The target was Phloem protein 2, with the sequence: MLFARELTIDWGDNSEYWIWTYDKDASGEDIEVAELLKVCWLKITGMIWTVNLSPGTLYEIIFVVKVKEGSNISNFPLHLIIGPQHLERITRHHSLEEDALGNWIEIQVGEFKMSPEMVGNLNFSLEEGTPEWKHGLLVKCAIIRPKN

The starting antibody Fv, numbered sequentially along each chain, was: VH: DVQLQESGPSLVKPSQTLSLTCSVTGDYVDSNVWSWIRKFPGNRLEYMGYVGPGNGAFYNPSLKSRISITRDTSKNQYYLDLNSVTTEDTATYYCANGETKYWGQGTLVTVSA VL: DIVLTQSPATLSVTPGNSVSLSCRASQSTGKLLHWYQQKSHESPRLLIKFRSQLVSGIPSRFSGSGSGTDFTLSINSVETEDFGMYFCQQALLYQITFGGGTKLEIK

Backbone model:
Amino acid sequence: MLFARELTIDWGDNSEYWIWTYDKDASGEDIEVAELLKVCWLKITGMIWTVNLSPGTLYEIIFVVKVKEGSNISNFPLHLIIGPQHLERITRHHSLEEDALGNWIEIQVGEFKMSPEMVGNLNFSLEEGTPEWKHGLLVKCAIIRPKN
Amino acid sequence: DVQLQESGPSLVKPSQTLSLTCSVTGDYVDSNVWSWIRKFPGNRLEYMGYVGPGNGAFYNPSLKSRISITRDTSKNQYYLDLNSVTTEDTATYYCANGETKYWGQGTLVTVSA
Amino acid sequence: DIVLTQSPATLSVTPGNSVSLSCRASQSTGKLLHWYQQKSHESPRLLIKFRSQLVSGIPSRFSGSGSGTDFTLSINSVETEDFGMYFCQQALLYQITFGGGTKLEIK
């Protein structure tokens, strides 16, 4: 698990563009989350060290996000990217829906099978770069877990 | 309330650089996103790119080696430079804000020997 | 690359009748699909953004709909000022592209 502070959030340290607030995790503990105030180029990047992942296991990468009331983020298909470490970039897109309003939801970035060419640093990202200001996305964490 | 106006040459020779200016009133060039779009003969529109505050610029991949979009906050202007033009760059060039709600009137640029 | 195919290329209509203009994307664009009008000797005019959101100042006779790869601009009771070119535009994958346009003309 990568908490929001362990992600690279473009302009994430600029209070004009992002603010940092607290929310509860599943156990009721306070965790720091990132709230998007405004950007045109939305980019959130995570990196994982894959050396300890089980060979042959199918893994999924997930961002945990929430949509604030009044957000325009659902208008923008979010680009969800794995790579390119030593492999071709795996890209998909996802549009947030009404169920994300006020609720923490999981959005799958993608899946990969752990293999020797996946050993090392693996980057993944959530991006949107159209020339319109985006606001009201909250980011809690990223999760890497086995998928059956 | 926001107004954009293109200015620059109407005729450019092949292999030269096409340079256009967009003057912005009613908004600040350093606080928003600003685009260039062109319309070819035959009514085909092409999005060329944009420049944004603190985010740099985005360029259409088909133009990336030839295009530059920059801004001057002191004059409240932003610019298009398109290098190595050919007759196929003959078009009406528009400046527009990032949401493409406010457009300039367009300026026809002909590329001809 | 996402290709937008607009149909028909030309649509002739008598003022007062309603029309629908089609834009088909080669892959899903989600809500990131916009519609523009361009009359002769004028700049493009944004009509609909994000598939169905009417832009402030645009008459309510214009509406947008669709999902997936199939999108429609509808004009209820066409007026004489509505004749001109109509373009759809998508911005998926940072490749902002326009459709080839539909010419709306008087019948």
């Amino acid at each position: 698990m990568l908490f929001a502070r362990e992600l690279t959030i473009d302009w994430g340290d600029n209070s004009e563009y992002w603010i940092w607030t607290y929310d509860k995790d599943a156990s009721g503990e306070d965790i720091e989350v990132a709230e998007l105030l405004k950007v045109c180029w939305l980019k959130i990047t995570g990196m994982i060290w894959t050396v300890n992942l089980s060979p042959g296991t199918l893994y999924e990468i997930i961002f945990v996000v929430k949509v604030k009331e009044g957000s325009n983020i659902s208008n923008f298909p979010l680009h969800l990217i794995i790579g390119p470490q030593h492999l071709e970039r795996i890209t998909r897109h996802h549009s947030l829906e009404e169920d994300a309003l006020g609720n923490w939801i999981e959005i799958q970035v993608g899946e990969f099978k752990m293999s020797p060419e996946m050993v090392g640093n693996l980057n993944f990202s959530l991006e949107e770069g159209t020339p319109e200001w985006k606001h009201g996305l909250l980011v809690k964490c990223a999760i890497i877990r086995p998928k059956n | 309330d926001v107004q954009l106006q293109e200015s620059g040459p109407s005729l450019v020779k092949p292999s030269q650089t096409l340079s256009l200016t967009c003057s912005v009133t009613g908004d600040y060039v350093d606080s928003n996103v600003w685009s260039w779009i062109r319309k070819f003969p035959g009514n085909r529109l092409e999005y060329m790119g944009y420049v944004g505050p603190g985010n740099g610029a985005f360029y259409n991949p088909s133009l990336k080696s030839r295009i530059s979009i920059t801004r001057d906050t002191s004059k409240n202007q932003y610019y298009l430079d398109l290098n190595s033009v050919t007759t196929e760059d003959t078009a009406t060039y528009y400046c527009a804000n990032g949401e493409t709600k406010y457009w300039g009137q367009g300026t026809l640029v002909t590329v001809s020997a | 690359d996402i290709v937008l195919t607009q149909s028909p290329a030309t649509l002739s209509v008598t003022p007062g009748n309603s029309v629908s203009l089609s834009c088909r994307a080669s892959q899903s664009t989600g809500k990131l699909l916009h519609w523009y009008q361009q009359k002769s000797h004028e700049s493009p005019r944004l009509l609909i953004k994000f598939r169905s959101q009417l832009v402030s100042g645009i008459p309510s006779r214009f509406s947008g709909s669709g999902s997936g790869t199939d999108f429609t601009l509808s004009i209820n009771s066409v007026e004489t000022e509505d004749f001109g070119m109509y373009f759809c535009q998508q911005a998926l994958l940072y490749q902002i592209t326009f459709g080839g346009g539909t010419k709306l003309e008087i019948k």

All structures and outcomes described here came from computation, and none was measured in an experiment.

## VH Y50I and F58L

The variant carrying VH Y50I and F58L underperformed the starting design in silico. In CDR-H2, VH Y50 had hydrogen-bonded to the backbone of target G129 and rested against P131, while VH F58 grazed target W41. The variant could not be placed reliably on the target. Losing the tyrosine's hydroxyl and ring was a plausible cause, but the mutations were not tested separately.

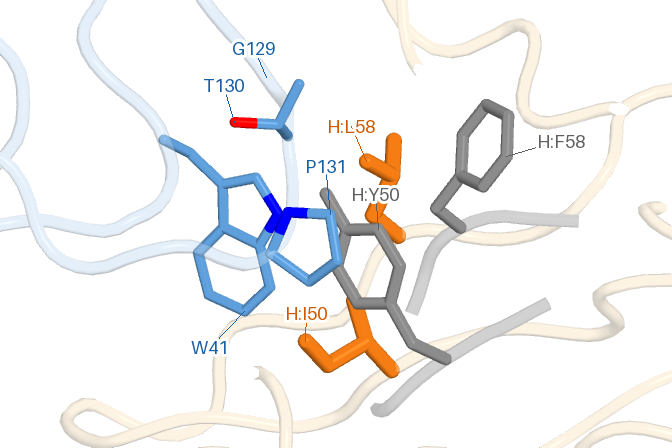
VH Y50I and F58L beside target W41, G129 and P131, with old side chains gray, new ones orange and target residues blue. Only one of the repeated predictions is pictured each time, with dashes for its possible hydrogen bonds; the description keeps to bonds found in a majority of the models.

## VH P53Y and VL L92F

Together, VH P53Y and VL L92F outperformed the starting design in silico, and this variant became the working design. VH P53 had touched only target W133; the tyrosine also reached W11 and Y17 and hydrogen-bonded to the C40 backbone. In CDR-L3, VL F92 kept the leucine's contact with target P77 and added H79 and H93. Both new rings met aromatic surfaces, so either may have contributed.

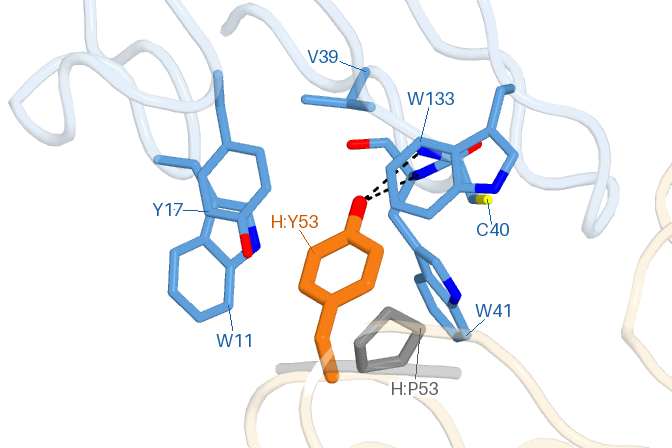
VH P53Y among target W11, Y17, C40 and W133.

## VL A91L

VL A91L outperformed the working design in silico and was kept. The alanine had sat against target T130, whereas the leucine only skimmed T130, P131 and E132. These contacts did not explain the gain.

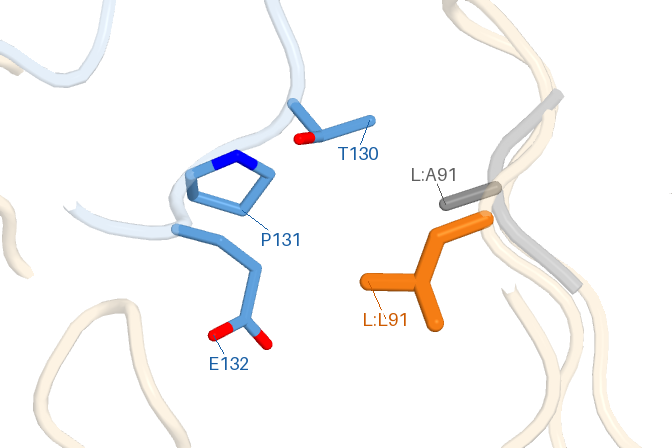
VL A91L near target T130, P131 and E132.

## VL I96V

With VL I96V, the design underperformed in silico, and isoleucine was retained. This CDR-L3 residue had lain against target P131, but valine made no lasting contact. VH E99 also lost its contact with target E132, although other contacts formed, including VL L91 with target P131. One carbon shorter, valine apparently lacked the reach to meet the proline ring.

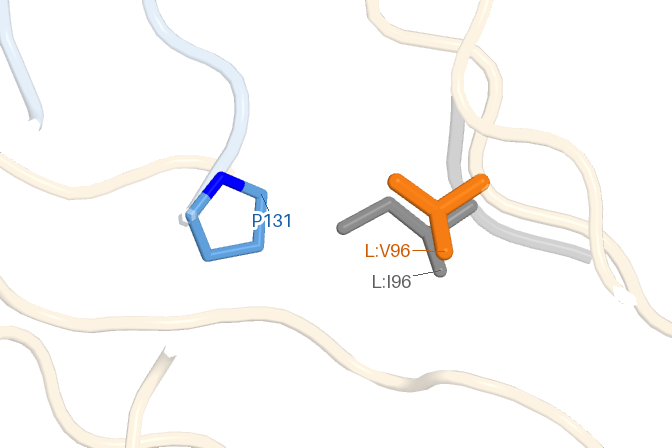
VL I96V beside target P131.

## VL L93G

VL L93G performed about as well as the working design in silico and was not adopted. The leucine had leaned on target H79, which glycine scarcely reached, suggesting that this contact contributed little.

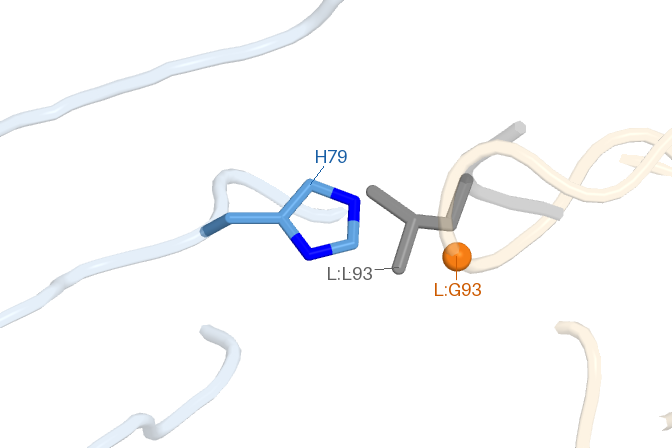
VL L93G next to target H79.

## VH G54L and A57P

The combination of VH G54L and A57P underperformed in silico and was dropped. VH L54 engaged target W11 and Y17, where glycine had merely brushed W11. VH P57 lost the alanine's faint contact with target W41, which VH N55 now touched. The added contacts did not account for the decline; removing a glycine or introducing a proline may have strained CDR-H2.

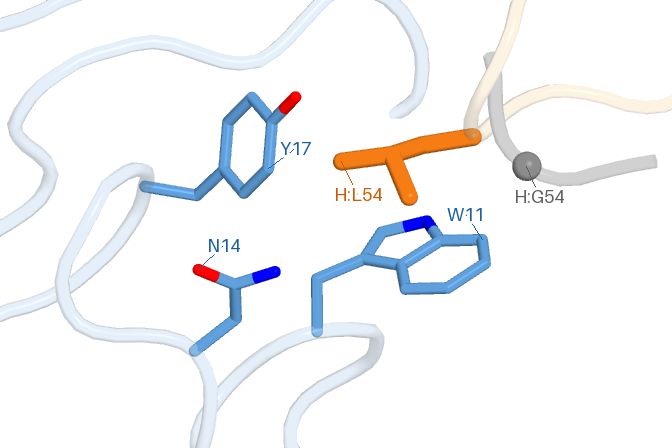
VH G54L near target W11, N14 and Y17.

## VL K31R and F50W

A variant with VL K31R and F50W underperformed by a wide margin in silico and was discarded. VL R31 hydrogen-bonded to target N75, which lysine had only grazed, and VL W50 covered target N75, F76 and E132 as phenylalanine had. Across the interface, however, VH Y50 lost its hydrogen bond and packing with target W41, and VH Y53 lost its bond to the target C40 backbone. One or both larger side chains may have shifted the whole Fv.

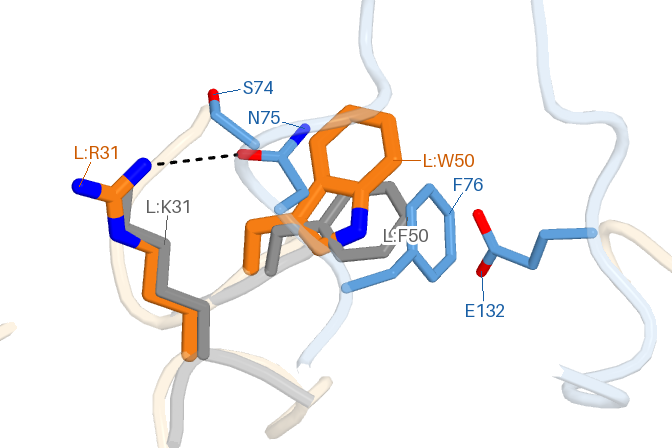
VL K31R and F50W with target S74, N75, F76 and E132.

## VL F50N and L91N

Introducing VL F50N and L91N made the design underperform severely in silico, so neither was kept. VL F50 had covered target N75, F76 and E132, and VL L91 had lightly touched target T130 through E132. No dependable arrangement of the complex emerged for the variant. Small polar amides probably substituted poorly for hydrophobic bulk at one or both sites.

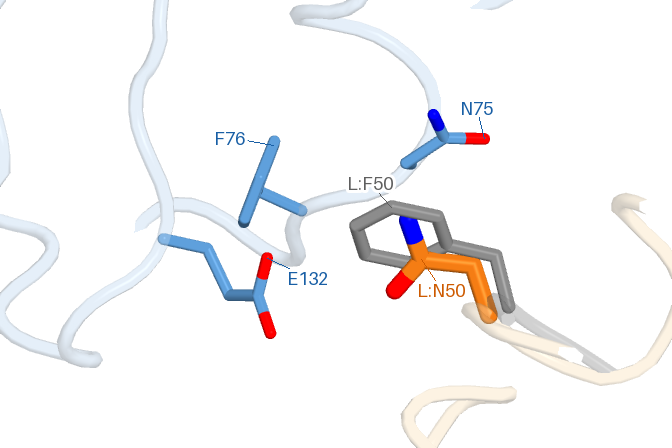
VL F50N by target N75, F76 and E132, with the variant laid onto the earlier design's pose.

## VL F50W and Y94P

Paired with VL Y94P, VL F50W underperformed in silico, leaving the working design unchanged. Tryptophan again preserved the phenylalanine's contacts, while proline gave up the tyrosine's contact with target G129. VH Y50 parted from target W41, and VL Q53 lost its hydrogen bond to target N75. Both variants containing VL W50 thus disturbed VH Y50, which cast suspicion on the tryptophan without isolating it.

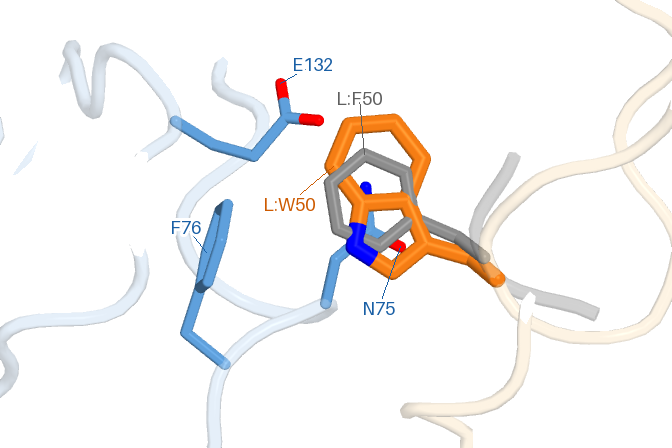
VL F50W beside target N75, F76 and E132.

## VH Y53V and G54S

VH Y53V and G54S jointly underperformed in silico and were set aside. Valine still touched target Y17 and W133 but lost W11 and the hydrogen bond to the C40 backbone. Serine met target W11 more fully than glycine had. Elsewhere, VH Y50 lost its bond to target W41, and VH E99 its contact with target E132. The serine seemingly could not compensate for the missing tyrosine.

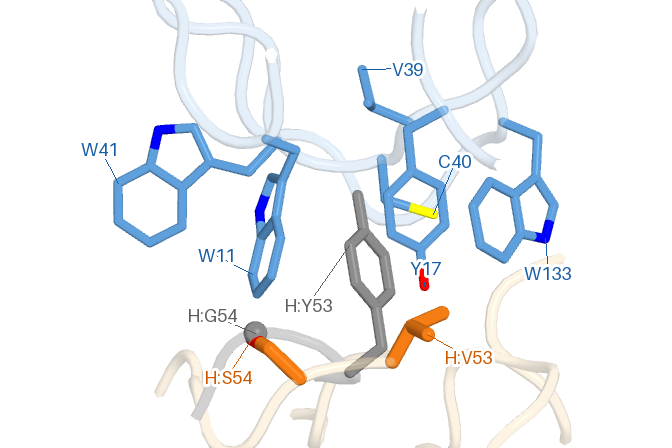
VH Y53V and G54S among target W11, Y17, C40 and W133.

## VH G56R

The single mutation VH G56R outperformed the working design in silico and was carried forward. Glycine had hardly reached target W41, whereas arginine lay against W11 and W41 and formed a salt bridge with D10. Its long chain and flat, positively charged tip probably suited this patch of tryptophans beside an acid.

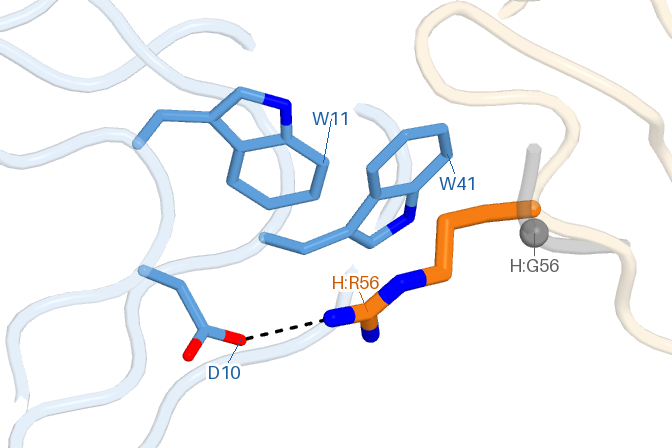
VH G56R with target D10, W11 and W41.

## VH G98Y

In CDR-H3, VH G98Y underperformed in silico, and the glycine stayed. Tyrosine pressed against target P131 and E132, where glycine had only brushed P131. Although new hydrogen bonds appeared elsewhere, VH N32 lost its bond and packing with target W133, and VH V33 lost target C40. The added bulk seemed to come at the expense of CDR-H1.

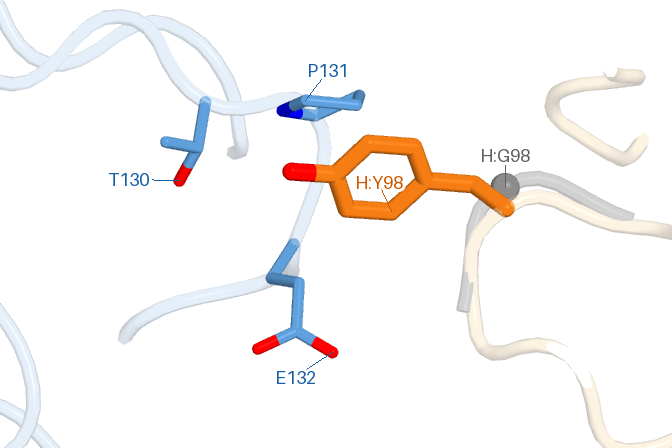
VH G98Y near target T130, P131 and E132, with the old binder laid onto the new pose.

## VH G52A and VL L93F

The variant with VH G52A and VL L93F roughly matched the working design in silico and was not taken up. Alanine firmed up the glycine's marginal contact with target W41, but VH Y53 lost a hydrogen bond to that residue's backbone. VL F93 touched target H79 instead of H93, the leucine's partner at this stage. These exchanges may have cancelled out.

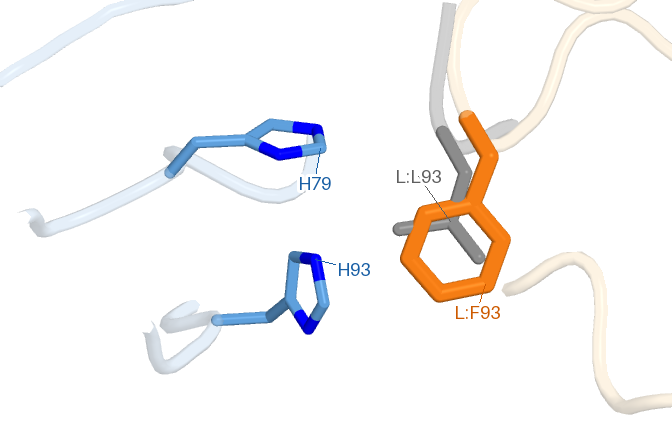
VL L93F beside target H79 and H93.

## VH N32L and VL Q53L

Combining VH N32L with VL Q53L gave a variant that greatly underperformed in silico and was rejected. VH L32 stayed against target W133 but lacked the asparagine's hydrogen bond. VL Q53 had bonded to target N75, whereas leucine found no stable partner. Leucine side chains cannot form hydrogen bonds, so the loss of one or both was the likely cause.

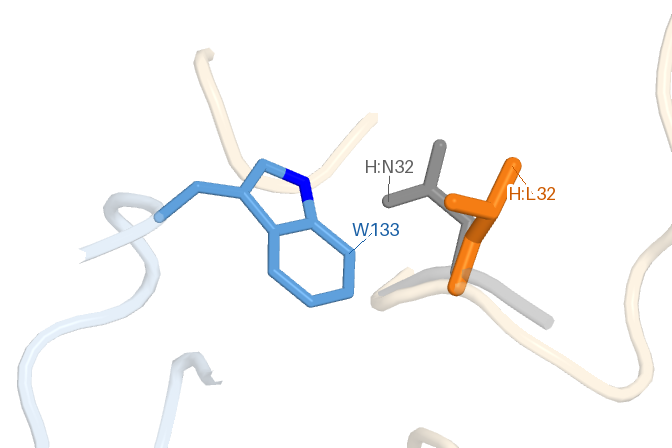
VH N32L next to target W133.

## VH F58V and VL G30Y

With VH F58V and VL G30Y, the variant outperformed the working design in silico and replaced it. In CDR-L1, VL Y30 settled against target P77, where glycine had offered no consistent contact. Neither residue at VH position 58 engaged the target steadily. The gain came despite the loss of the VH R56 salt bridge to target D10 and the VL L93 contact with target H93. Aromatic rings pair well with proline, making the tyrosine a plausible but unisolated contributor.

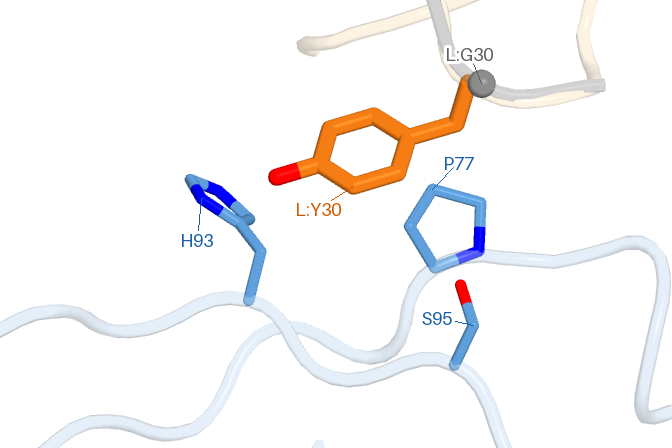
VL G30Y near target P77, H93 and S95.

## VH Y53V

On its own, VH Y53V underperformed in silico, and tyrosine was retained. The tyrosine had contacted target W11, Y17, W41 and W133 and hydrogen-bonded to the backbones of C40 and W41; valine kept only W11. Target W41 also exchanged VH V33 for VH V58 as a partner. This variant isolated the value of VH Y53, which probably lay in both its ring and its hydrogen bonding.

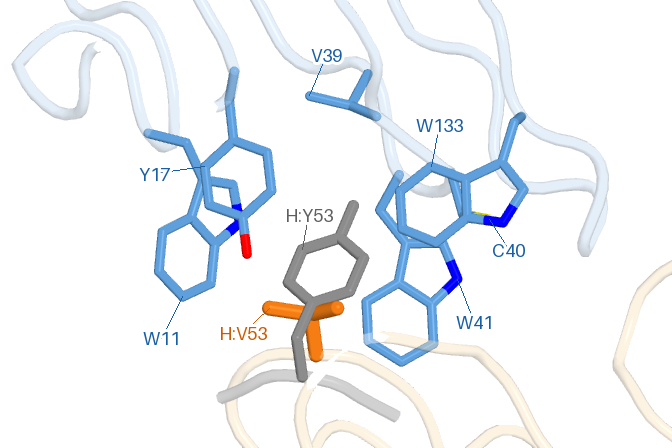
VH Y53V among target W11, Y17, C40, W41 and W133.

## VL L91H

VL L91H underperformed heavily in silico and was not kept. Histidine sat against target T130, whereas leucine had only skimmed T130 and E132. Meanwhile, VH V33 lost target W41, and VH E99 lost its hydrogen bond to the target W133 backbone. A rigid polar ring may have fitted poorly here and unsettled the neighbouring VH loops.

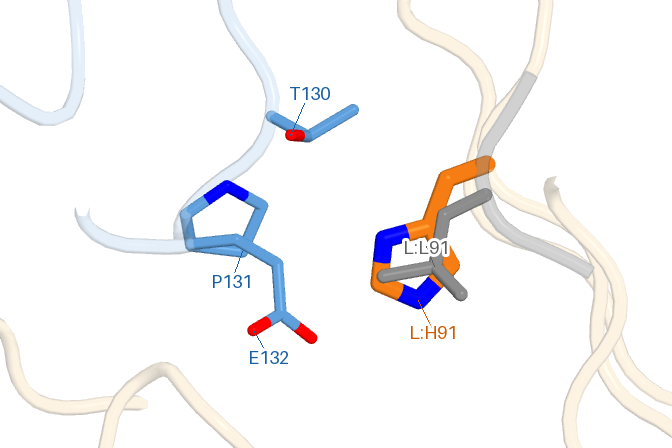
VL L91H beside target T130, P131 and E132.

## What the predictions favored

The best design carried VH P53Y, G56R and F58V with VL G30Y, A91L and L92F. It far outperformed the starting design in silico, and its interface was predicted with confidence.

Its sequence was: VH: DVQLQESGPSLVKPSQTLSLTCSVTGDYVDSNVWSWIRKFPGNRLEYMGYVGYGNRAVYNPSLKSRISITRDTSKNQYYLDLNSVTTEDTATYYCANGETKYWGQGTLVTVSA VL: DIVLTQSPATLSVTPGNSVSLSCRASQSTYKLLHWYQQKSHESPRLLIKFRSQLVSGIPSRFSGSGSGTDFTLSINSVETEDFGMYFCQQLFLYQITFGGGTKLEIK

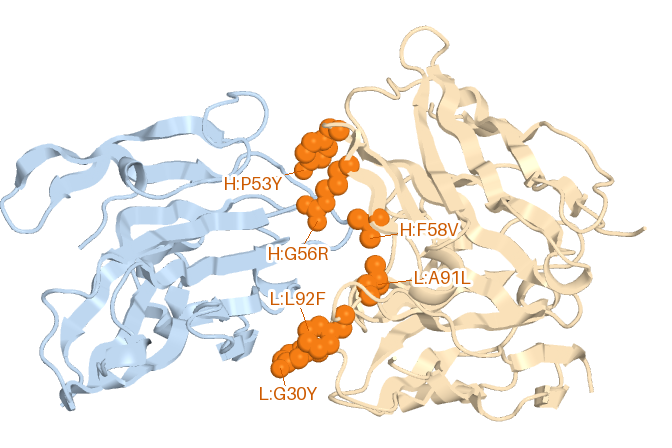
The final complex, with the target pale blue, the binder pale orange and side chains that differ from the start as orange spheres.

The predictions favored aromatic side chains against the target's rings. The clearest case was tyrosine at VH 53, which joined target W11, Y17, W41 and W133 while bonding to the nearby backbone. Arginine was favored at VH 56, beside target W41, although its salt bridge did not persist. Paired mutations gave less direct support to VH Y50 at target W41, G129 and P131, to VL Y30 and F92 around target P77, and to VL F50 over target N75, F76 and E132.

Near target T130 and P131, the preference was for aliphatic residues of sufficient size: leucine at VL 91 and isoleucine at VL 96. Hydrogen-bonding amides at VH 32 and VL 53, facing target W133 and N75 respectively, were jointly favored over leucines. VL H34 and K49 supplied polar partners for target E132 but were never varied, while VL 93 tolerated change.

The predictions argued against valine at VH 53 or VL 96, tyrosine at VH 98 and polar residues at VL 91. Variants that replaced VL F50 or put proline at VH 57 or VL 94 also fared worse, always alongside another mutation. A new local contact tended not to help when established hydrogen bonds elsewhere were lost.